The target is Protein GrpE from Rickettsiales.

Target sequence: MEEILDIQNIEVKSDENKIIEPKKGEPADEINPIEIVKNLQEQVNELQDKLLRQLAEVENIRTRSAKMVDEARDYSISGFAKDMVPVMDNLSRALEHIPENLDVSALNVIEGVKMTQNELISVFKKHALEPINPQVGEKFDYHSHHAISQIVTDQQEPGTIVQTMQVGYKIKDRLIRAATVAVAKKE

Starting minibinder: DDDDDDDDDDDDDDIEVVEEFKAEMAALLEIIVVKLEQLLDSGVLDGEPYELLEKTKDRAYALI

Structure prediction before any mutation:
């Protein structure tokens, strides 16, 4: 390749290689300098075009590979987070049902559990793991919500959320668990 | 767009982030398990709160 490029540069500069011998018939060993330069230039152009296409393909592969690595990371994190969600649910529910008349020793342990729960939530947020907890009156979103029941009511527009029964979770745009909701319905 | 930071960070750093996340969660889960065991062994809880905390402890332990 390098040798061809050097020859091409020299031939292009000479400019006077117009030697054309059209009348030789077709001897297989006849050499026409202008025909050789033209063929070499066409070959260089084809290789340059192929090089540009290969460089573009390399860049596309690199971009796709980077996306695949990011997705694999998010998948691994979301798999573990999915297993954590029941722990978060049960912990929150248990802490809501703690009797208030416990002794100081038990209350101190419970407070430590609450502090550690907050640290868990902070680690979730650090990795873009966010709860899906829609408000009453918010529109149902089939991408993020799962309607488990419909409640007949005239106090809300149909298709709005009456109650969230279970908090959902997502990581970035990837759904881990949809929020379980009850949706308003008209008769 | 050829300046993607992903090109610079997509090897050991990605594995390290996943392992760091899991290690942070495991460390916090271990603290929770210890504290829940203390609470459950103390005898101050019974019924539904006891059962739910015991189930929570067992699930947390399984993730460590």
């Amino acid at each position: 390749m390098e040798e061809i490029l050097d020859i091409q540069n020299i031939e292009v500069k000479s400019d006077e290689n117009k030697i054309i011998e059209p009348k030789k018939g077709e001897p297989a060993d006849e050499i026409n300098p202008i025909e050789i330069v033209k063929n070499l230039q066409e070959q260089v152009n084809e290789l340059q075009d192929k090089l540009l296409r290969q460089l573009a393909e390399v860049e596309n592969i690199r971009t796709r590979s980077a996306k695949m690595v990011d997705e694999a990371r998010d998948y691994s994190i979301s798999g573990f987070a999915k297993d954590m969600v029941p722990v978060m649910d049960n912990l929150s529910r248990a802490l809501e049902h703690i009797p208030e008349n416990l002794d100081v020793s038990a209350l101190n342990v419970i407070e430590g559990v609450k502090m550690t729960q907050n640290e868990l939530i902070s680690v979730f947020k650090k990795h873009a793991l966010e709860p899906i907890n829609p408000q009453v009156g918010e529109k149902f979103d089939y991408h993020s919500h799962h309607a488990i029941s419909q409640i007949v009511t005239d106090q809300q527009e149909p298709g709005t959320i009456v109650q969230t029964m279970q908090v959902g979770y997502k990581i970035k745009d990837r759904l881990i668990r949809a929020a379980t909701v009850a949706v308003a319905k008209k008769e | 767009d050829d300046d993607d930071d992903d090109d610079d960070d997509d090897d050991d750093d990605d594995i390290e982030v996943v392992e760091e996340f899991k290690a942070e969660m495991a460390a916090l889960l271990e603290i929770i398990v210890v504290k829940l065991e203390q609470l459950l062994d103390s005898g101050v809880l019974d019924g539904e709160p006891y059962e739910l905390l015991e189930k929570t402890k067992d699930r947390a332990y399984a993730l460590i």

Every structure and binding outcome here is a computer prediction, not a measurement.

Problem: On the binder, Gln38 grazes the target's Val109, and Arg59 rests on the target's Pro86. What do the swaps Q38H and R59N do?

Solution: The mutant ties with the starting design in silico, so the start remains the running best. His38 settles against Val109, while Asn59 only brushes target Pro86, Val87 and Asn90. Either these contacts matter little or the changes offset each other.

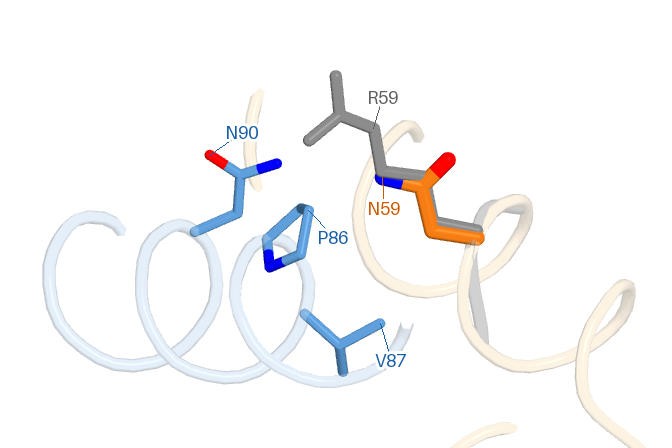
R59N beside target Pro86, Val87 and Asn90, with the old side chain gray, the new one orange and target residues blue. In every panel, a dashed line is a polar contact in that particular model; the text goes by what most predictions agree on, which may be fewer bonds.

Problem: Binder Leu28 lies against target Thr116, Glu119 and Leu120, and binder Pro49 against target His97. How do L28W and P49Q fare?

Solution: They underperform the running best in silico. Trp28 keeps leucine's partners, and Gln49 hydrogen-bonds to the target backbone at Ala94 and His97, but binder Ile32, Leu39 and Leu45 lose contacts. The bulky ring or the loss of a rigid proline may shift the helices.

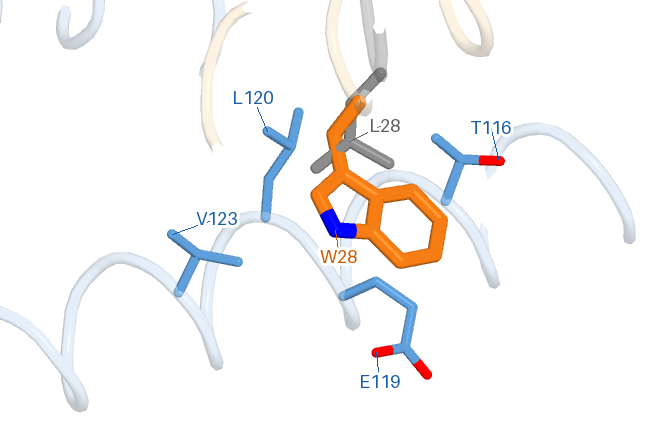
L28W among target Thr116, Glu119, Leu120 and Val123.

Problem: Binder Asp14 touches target Val69 and forms a salt bridge with Arg73, but sits near the target's negative Asp70. Binder Lys35 meets target Gly112 and Val113. What happens with D14I and K35Q?

Solution: This mutant outperforms the start in silico and becomes the running best, carrying both swaps forward. Ile14 leans on target Ala72 and Arg73. Gln35 keeps Val113 and hydrogen-bonds to the target's Thr116 and Gly112 backbone. Relief of charge repulsion, the new hydrogen bonds or both could explain the gain.

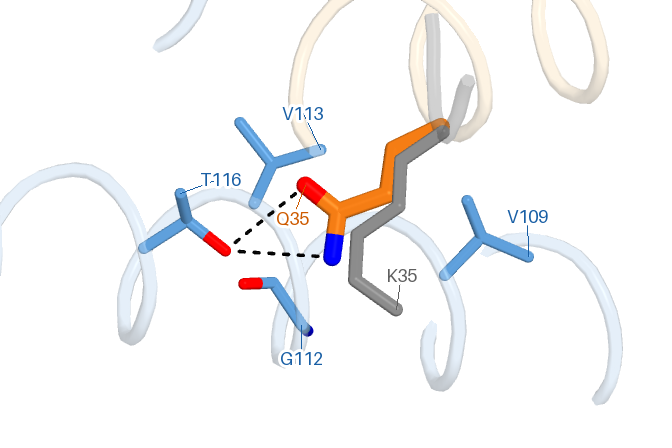
K35Q with target Val109, Gly112, Val113 and Thr116.

Problem: Binder Val17 skims target Ser76, Ile77 and His127, while binder Leu63 covers target Phe80, Asp83 and Met84. What comes of V17L and L63S?

Solution: The computed result is a draw, and neither swap is kept. Leu17 makes fuller contact with Ile77, and Ser63 retains only Met84. A large nonpolar residue at 63 may be dispensable, unless Leu17 compensates.

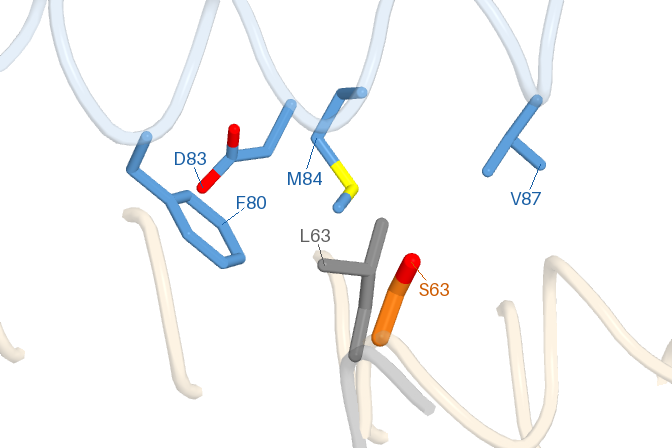
L63S near target Phe80, Asp83, Met84 and Val87.

Problem: Binder Phe21 nestles among target Ile77, Phe80, Ala81, Val123, Phe124 and His127. Binder Glu24 touches Val123 and pairs with target Lys126. Where do F21I and E24A lead?

Solution: In silico, the mutant underperforms by a wide margin. Ile21 reaches only Ile77 and His127, and the salt bridges from binder positions 20 and 24 to Lys126 disappear. An underfilled hydrophobic pocket and lost charge pairing may both contribute.

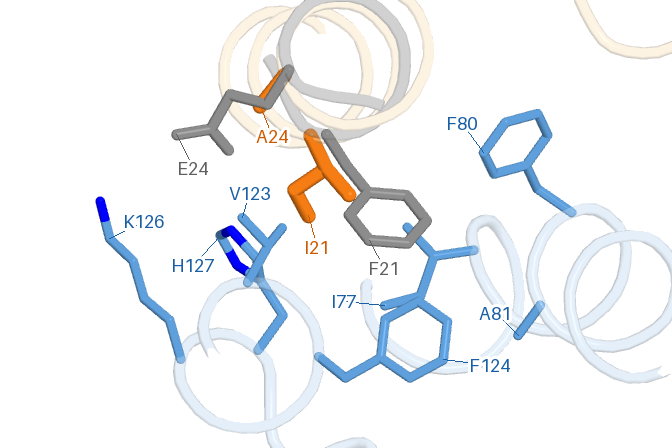
F21I and E24A with target Ile77, Phe80, Val123, Lys126 and His127.

Problem: Binder Met25 contacts target Phe80, Met84, Leu120, Val123 and Phe124. Binder Leu28 meets target Thr116, Glu119 and Leu120, and binder Ile32 meets target Leu91, Val113 and Thr116. What about M25Y, L28Y and I32M?

Solution: The trio underperforms the running best in silico. Tyr25 keeps only Met84, Tyr28 hydrogen-bonds to Glu119 but trades Thr116 for Val123, and Met32 loses Val113. The tyrosines may be too bulky for this stretch of the interface.

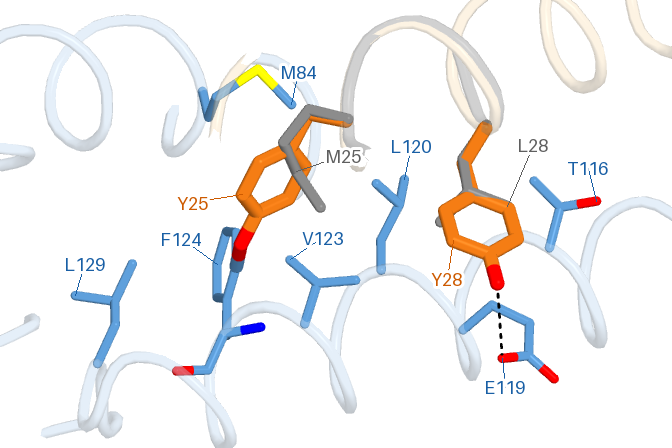
M25Y and L28Y facing target Met84, Glu119, Leu120 and Val123.

Problem: Binder Ile31 and Ile32 both touch target Thr116, and Ile32 also reaches target Leu91 and Val113. How does the design respond to I31D and I32H?

Solution: It underperforms badly in silico. Asp31 has no lasting contact with the target, while His32 keeps isoleucine's neighbors. Burying polar histidine against leucine and valine probably costs favorable interactions with water, though Asp31 may share the blame.

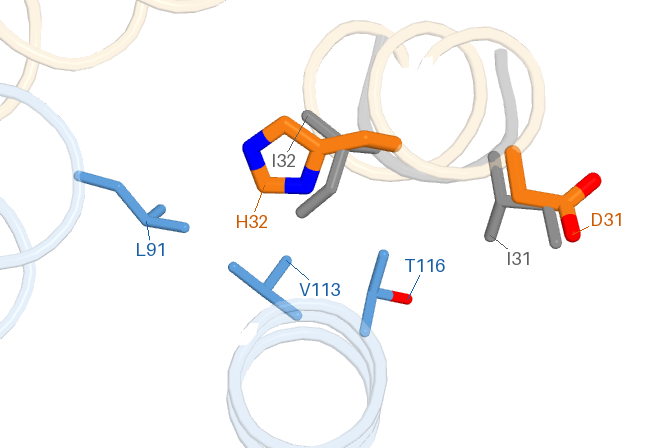
I31D and I32H beside target Leu91, Val113 and Thr116.

Problem: Binder Val18 sits on target Ser76, binder Leu29 on target Met84, and binder Ala60 just reaches target Val87. What follows from V18I, L29M and A60V?

Solution: This combination underperforms in silico. Ile18 and Met29 keep the same partners, and Val60 rests against Val87. However, binder Ile32 exchanges target Leu91 and Val113 for Leu120, and binder Leu36 leaves Val113, suggesting that modest changes in shape disturb the fit nearby.

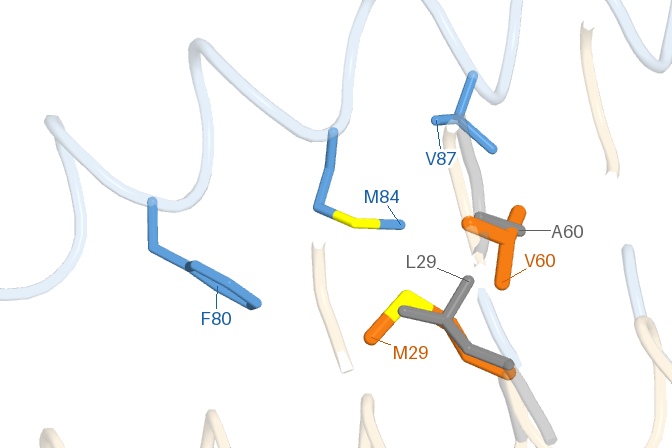
L29M and A60V with target Phe80, Met84 and Val87.

Problem: Binder Gln35 hydrogen-bonds to target Gly112 and Thr116. Binder Arg59 touches target Pro86, and binder Leu63 touches target Phe80, Asp83 and Met84. What is the effect of Q35E, R59L and L63I?

Solution: The mutant matches the running best in silico and is set aside. Leu59 and Ile63 preserve the old contacts. Glu35 still bonds to Thr116 but, lacking glutamine's amide donor, only rests against Gly112. That backbone bond may not be essential.

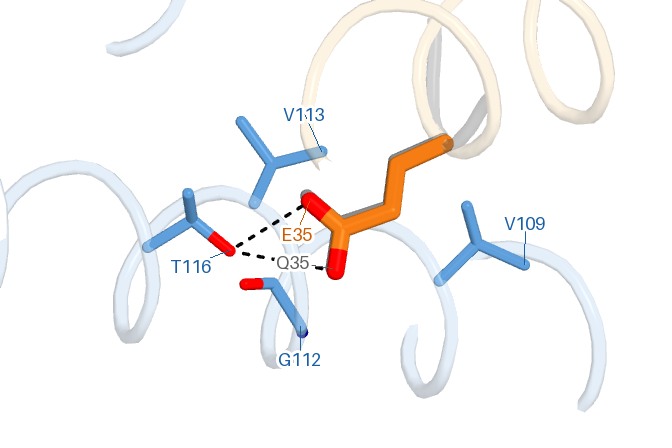
Q35E alongside target Val109, Gly112, Val113 and Thr116.

Problem: Binder Phe21 and Met25 share target Phe80, Val123 and Phe124, while binder Gln35 bonds to target Gly112 and Thr116. How do F21Q, M25F and Q35S compare?

Solution: They underperform heavily in silico. Gln21 hydrogen-bonds to target His127 but leaves those shared residues, and the short Ser35 loses glutamine's hydrogen bonds. Phe25 does touch the shared patch, so a ring there apparently cannot make up for the other losses.

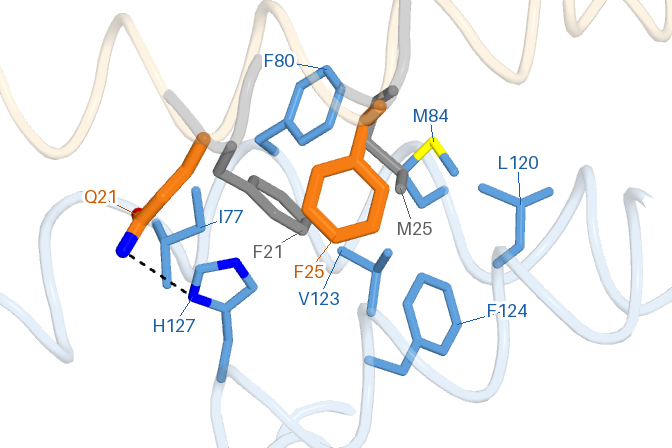
F21Q and M25F among target Ile77, Phe80, Val123, Phe124 and His127.

Problem: Binder Glu20 forms a salt bridge with target Lys126, and binder Met25 spans target Phe80, Met84, Leu120, Val123 and Phe124. What do E20D and M25Y bring?

Solution: In silico, the pair sharply underperforms the running best. The shorter Asp20 finds no steady partner, and Tyr25 retains only Phe80 and Met84. A rigid ring may fit poorly where flexible methionine fits, although its effect cannot be separated from that of E20D.

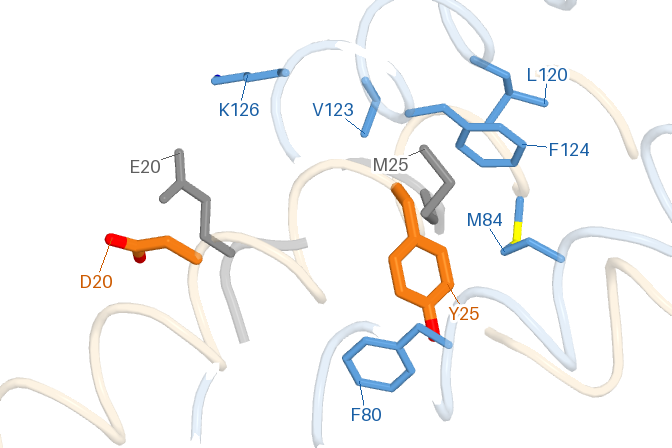
E20D and M25Y near target Phe80, Met84, Leu120 and Lys126.

Problem: Binder Asp13 grazes target Arg73, binder Leu29 leans on target Met84, and binder Gln35 bonds to target Gly112 and Thr116. What happens with D13E, L29S and Q35I?

Solution: The mutant greatly underperforms in silico. Glu13 makes no stable contact, Ser29 hardly reaches Met84, and Ile35 touches target Gly112 and Val113 without hydrogen bonding. Lost nonpolar contact at 29 and lost polarity at 35 are both plausible causes.

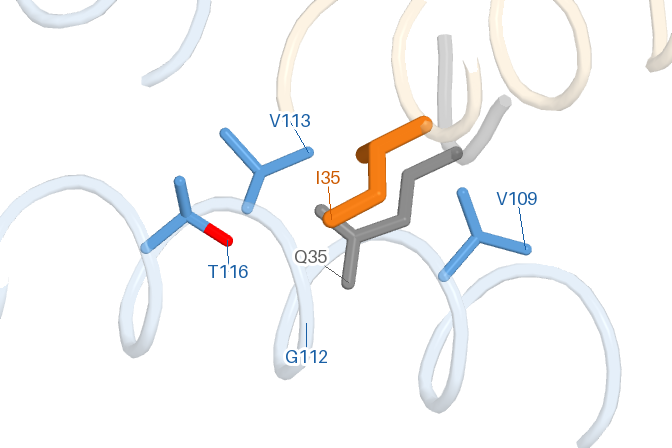
Q35I next to target Val109, Gly112, Val113 and Thr116.

Problem: Binder Val18 touches target Ser76, binder Phe21 fills the pocket around target Phe80 and Phe124, and binder Glu24 pairs with target Lys126. How do V18I, F21L and E24D fare?

Solution: Together they underperform severely in silico. Ile18 keeps Ser76, and Asp24 keeps the salt bridge while adding a hydrogen bond to target His127. Leu21 loses target Ala81, Val123 and Phe124, making the missing ring the likeliest cause.

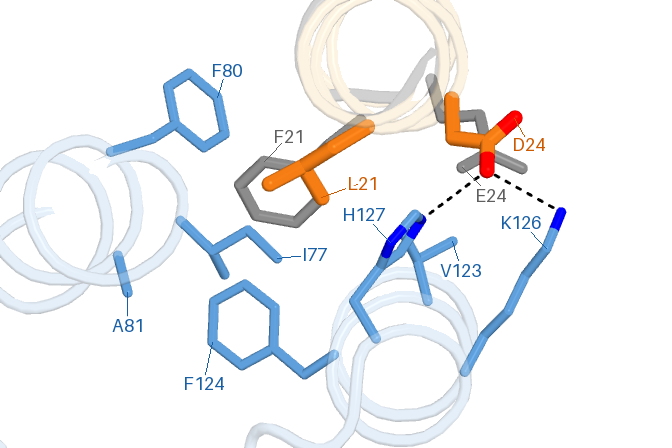
F21L and E24D with target Phe80, Ala81, Val123, Phe124, Lys126 and His127.

Problem: Binder Gln38 now rests on target Val109, and binder Leu39 on target Ala106, Val109 and Ile110. Where do Q38R and L39F take the design?

Solution: It underperforms the running best in silico. Arg38 keeps Val109, and Phe39 extends to target Ile98 and Leu102, while binder Leu45 loses Leu102. The ring may be displacing the binder's own loop, so extra contacts need not help.

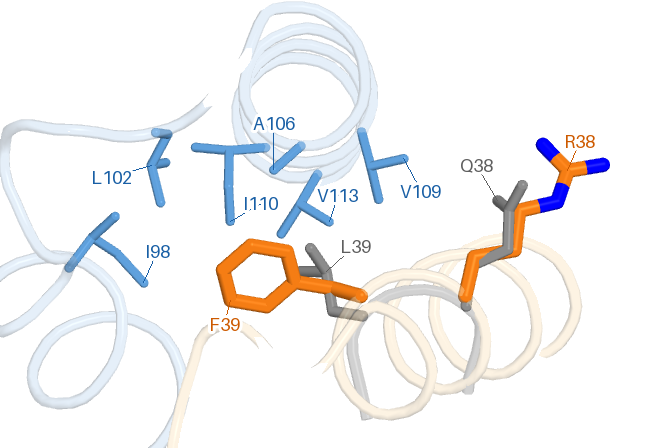
Q38R and L39F beside target Ile98, Leu102, Ala106, Val109 and Ile110.

Problem: Binder Glu20 pairs with target Lys126, binder Met25 spans the patch around target Phe80 and Leu120, and binder Ile32 meets target Leu91, Val113 and Thr116. What comes of E20K, M25A and I32L?

Solution: The mutant outperforms the running best in silico and replaces it, so all three swaps carry forward. Lys20 touches target His127 but sits near the like-charged Lys126, Ala25 keeps only Phe80, and Leu32 keeps Leu91 and Thr116. These contacts do not explain the gain. A small residue at 25 might let the helix seat more comfortably, but no mutant isolates that effect.

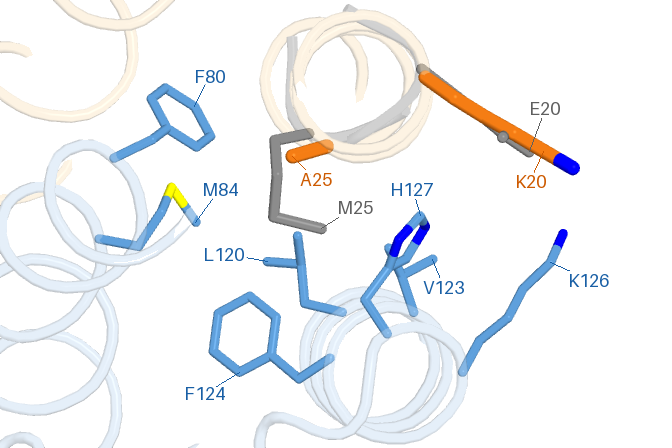
E20K and M25A facing target Phe80, Met84, Leu120, Lys126 and His127.

Problem: Binder Leu29 contacts target Met84, and binder Leu32 contacts target Leu91 and Thr116. What do L29K and L32A do?

Solution: They underperform drastically in silico. The binder cannot be placed reliably on the target, so its new contacts are unknown. Adding a charge while shrinking a nearby leucine probably spoils its hydrophobic face.

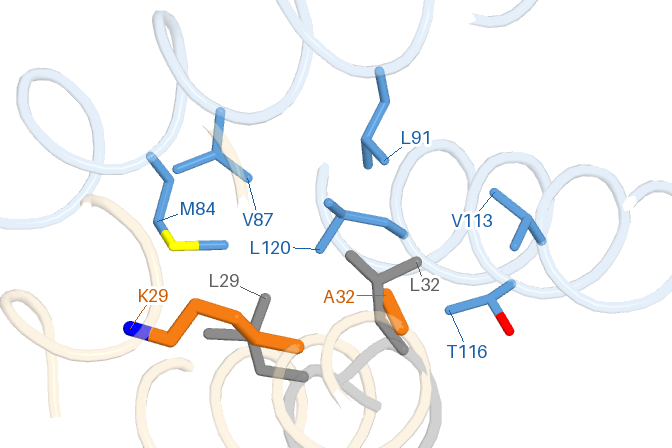
L29K and L32A with target Met84, Val87, Leu91 and Thr116.

Problem: Binder Gln35 bonds to target Gly112 and Thr116, while binder Glu48 brushes target His97. How do Q35H and E48H compare?

Solution: Computed performance is about level, and the running best stands. His35 lies against target Gly112 and Val113 without the hydrogen bonds, and His48 settles on His97. Those bonds may be dispensable, or the firmer contact at 48 may offset their loss.

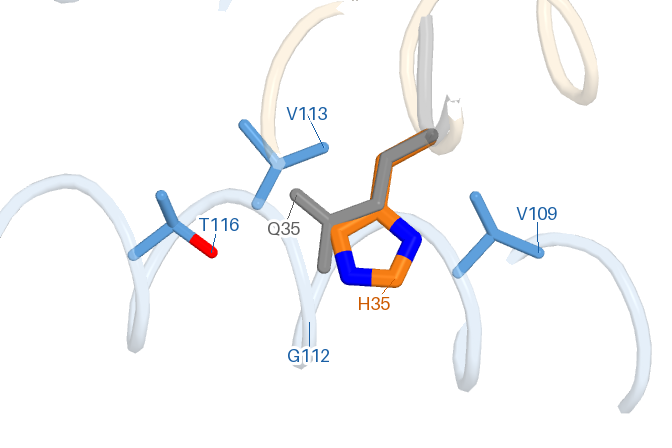
Q35H near target Val109, Gly112, Val113 and Thr116.

Problem: Binder Val17 skims target Arg73, Ile77 and His127, and binder Lys20 touches His127 near target Lys126. Binder Leu39 covers target Ala106, Val109 and Ile110. What follows from V17T, K20R and L39K?

Solution: This mutant underperforms by a large margin in silico. Thr17 meets Arg73, Arg20 only grazes His127, and Lys39 loses Ala106. Placing lysine's charge on a nonpolar patch is a likely cost, though the other swaps may contribute.

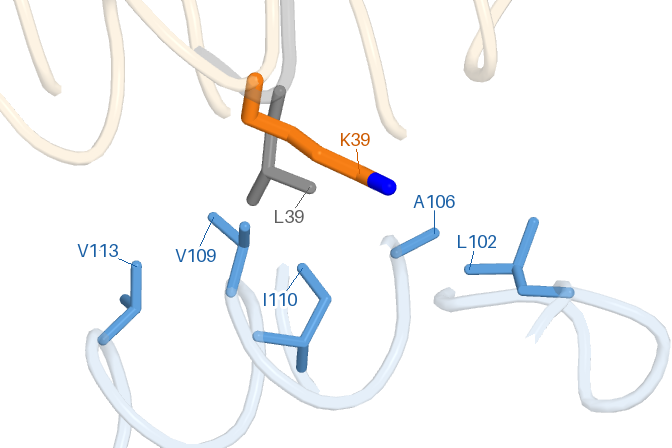
L39K among target Leu102, Ala106, Val109, Ile110 and Val113.

The best design overall carries D14I, E20K, M25A, I32L and K35Q. It outperforms the start in silico, and its interface is predicted with confidence.

Final sequence: DDDDDDDDDDDDDIIEVVEKFKAEAAALLEILVVQLEQLLDSGVLDGEPYELLEKTKDRAYALI

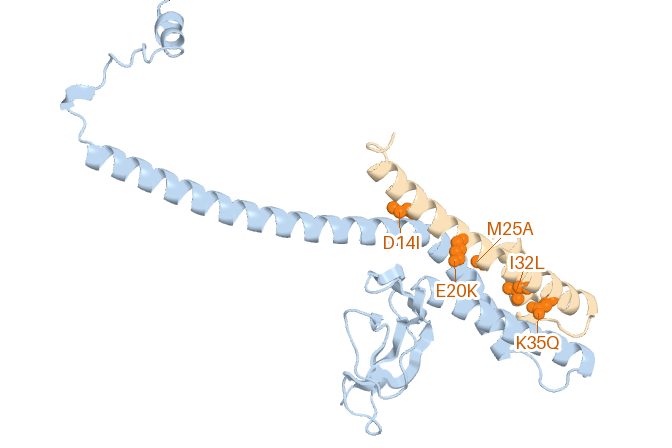
The final complex, with the target pale blue, the binder pale orange and side chains that differ from the start as orange spheres.

The predictions favor a closely fitted hydrophobic stripe along the binder's first helix, although every mutant combines swaps, so each position's role is inferred. The clearest preference is for Phe21, in the pocket formed by target Ile77, Phe80, Val123, Phe124 and His127. Leucine suits binder position 28 against target Leu120, 29 against target Met84, and 39 against target Ala106, Val109 and Ile110. Binder position 32 takes leucine or isoleucine against target Leu91, while alanine suffices at 25.

Around that stripe, the favored binder has Ile14 beside target Ala72 and Arg73, Glu24 paired with target Lys126, and a medium-sized polar residue at 35, where glutamine, glutamate and histidine all appear acceptable. A salt bridge from binder position 20 is not required, and positions 59 and 63 on the second helix seem tolerant of change.

The predictions argue against replacing the binder's Phe21, putting aromatic rings at 25, 28 or 39, or placing polar or charged side chains at 29, 32 or 39.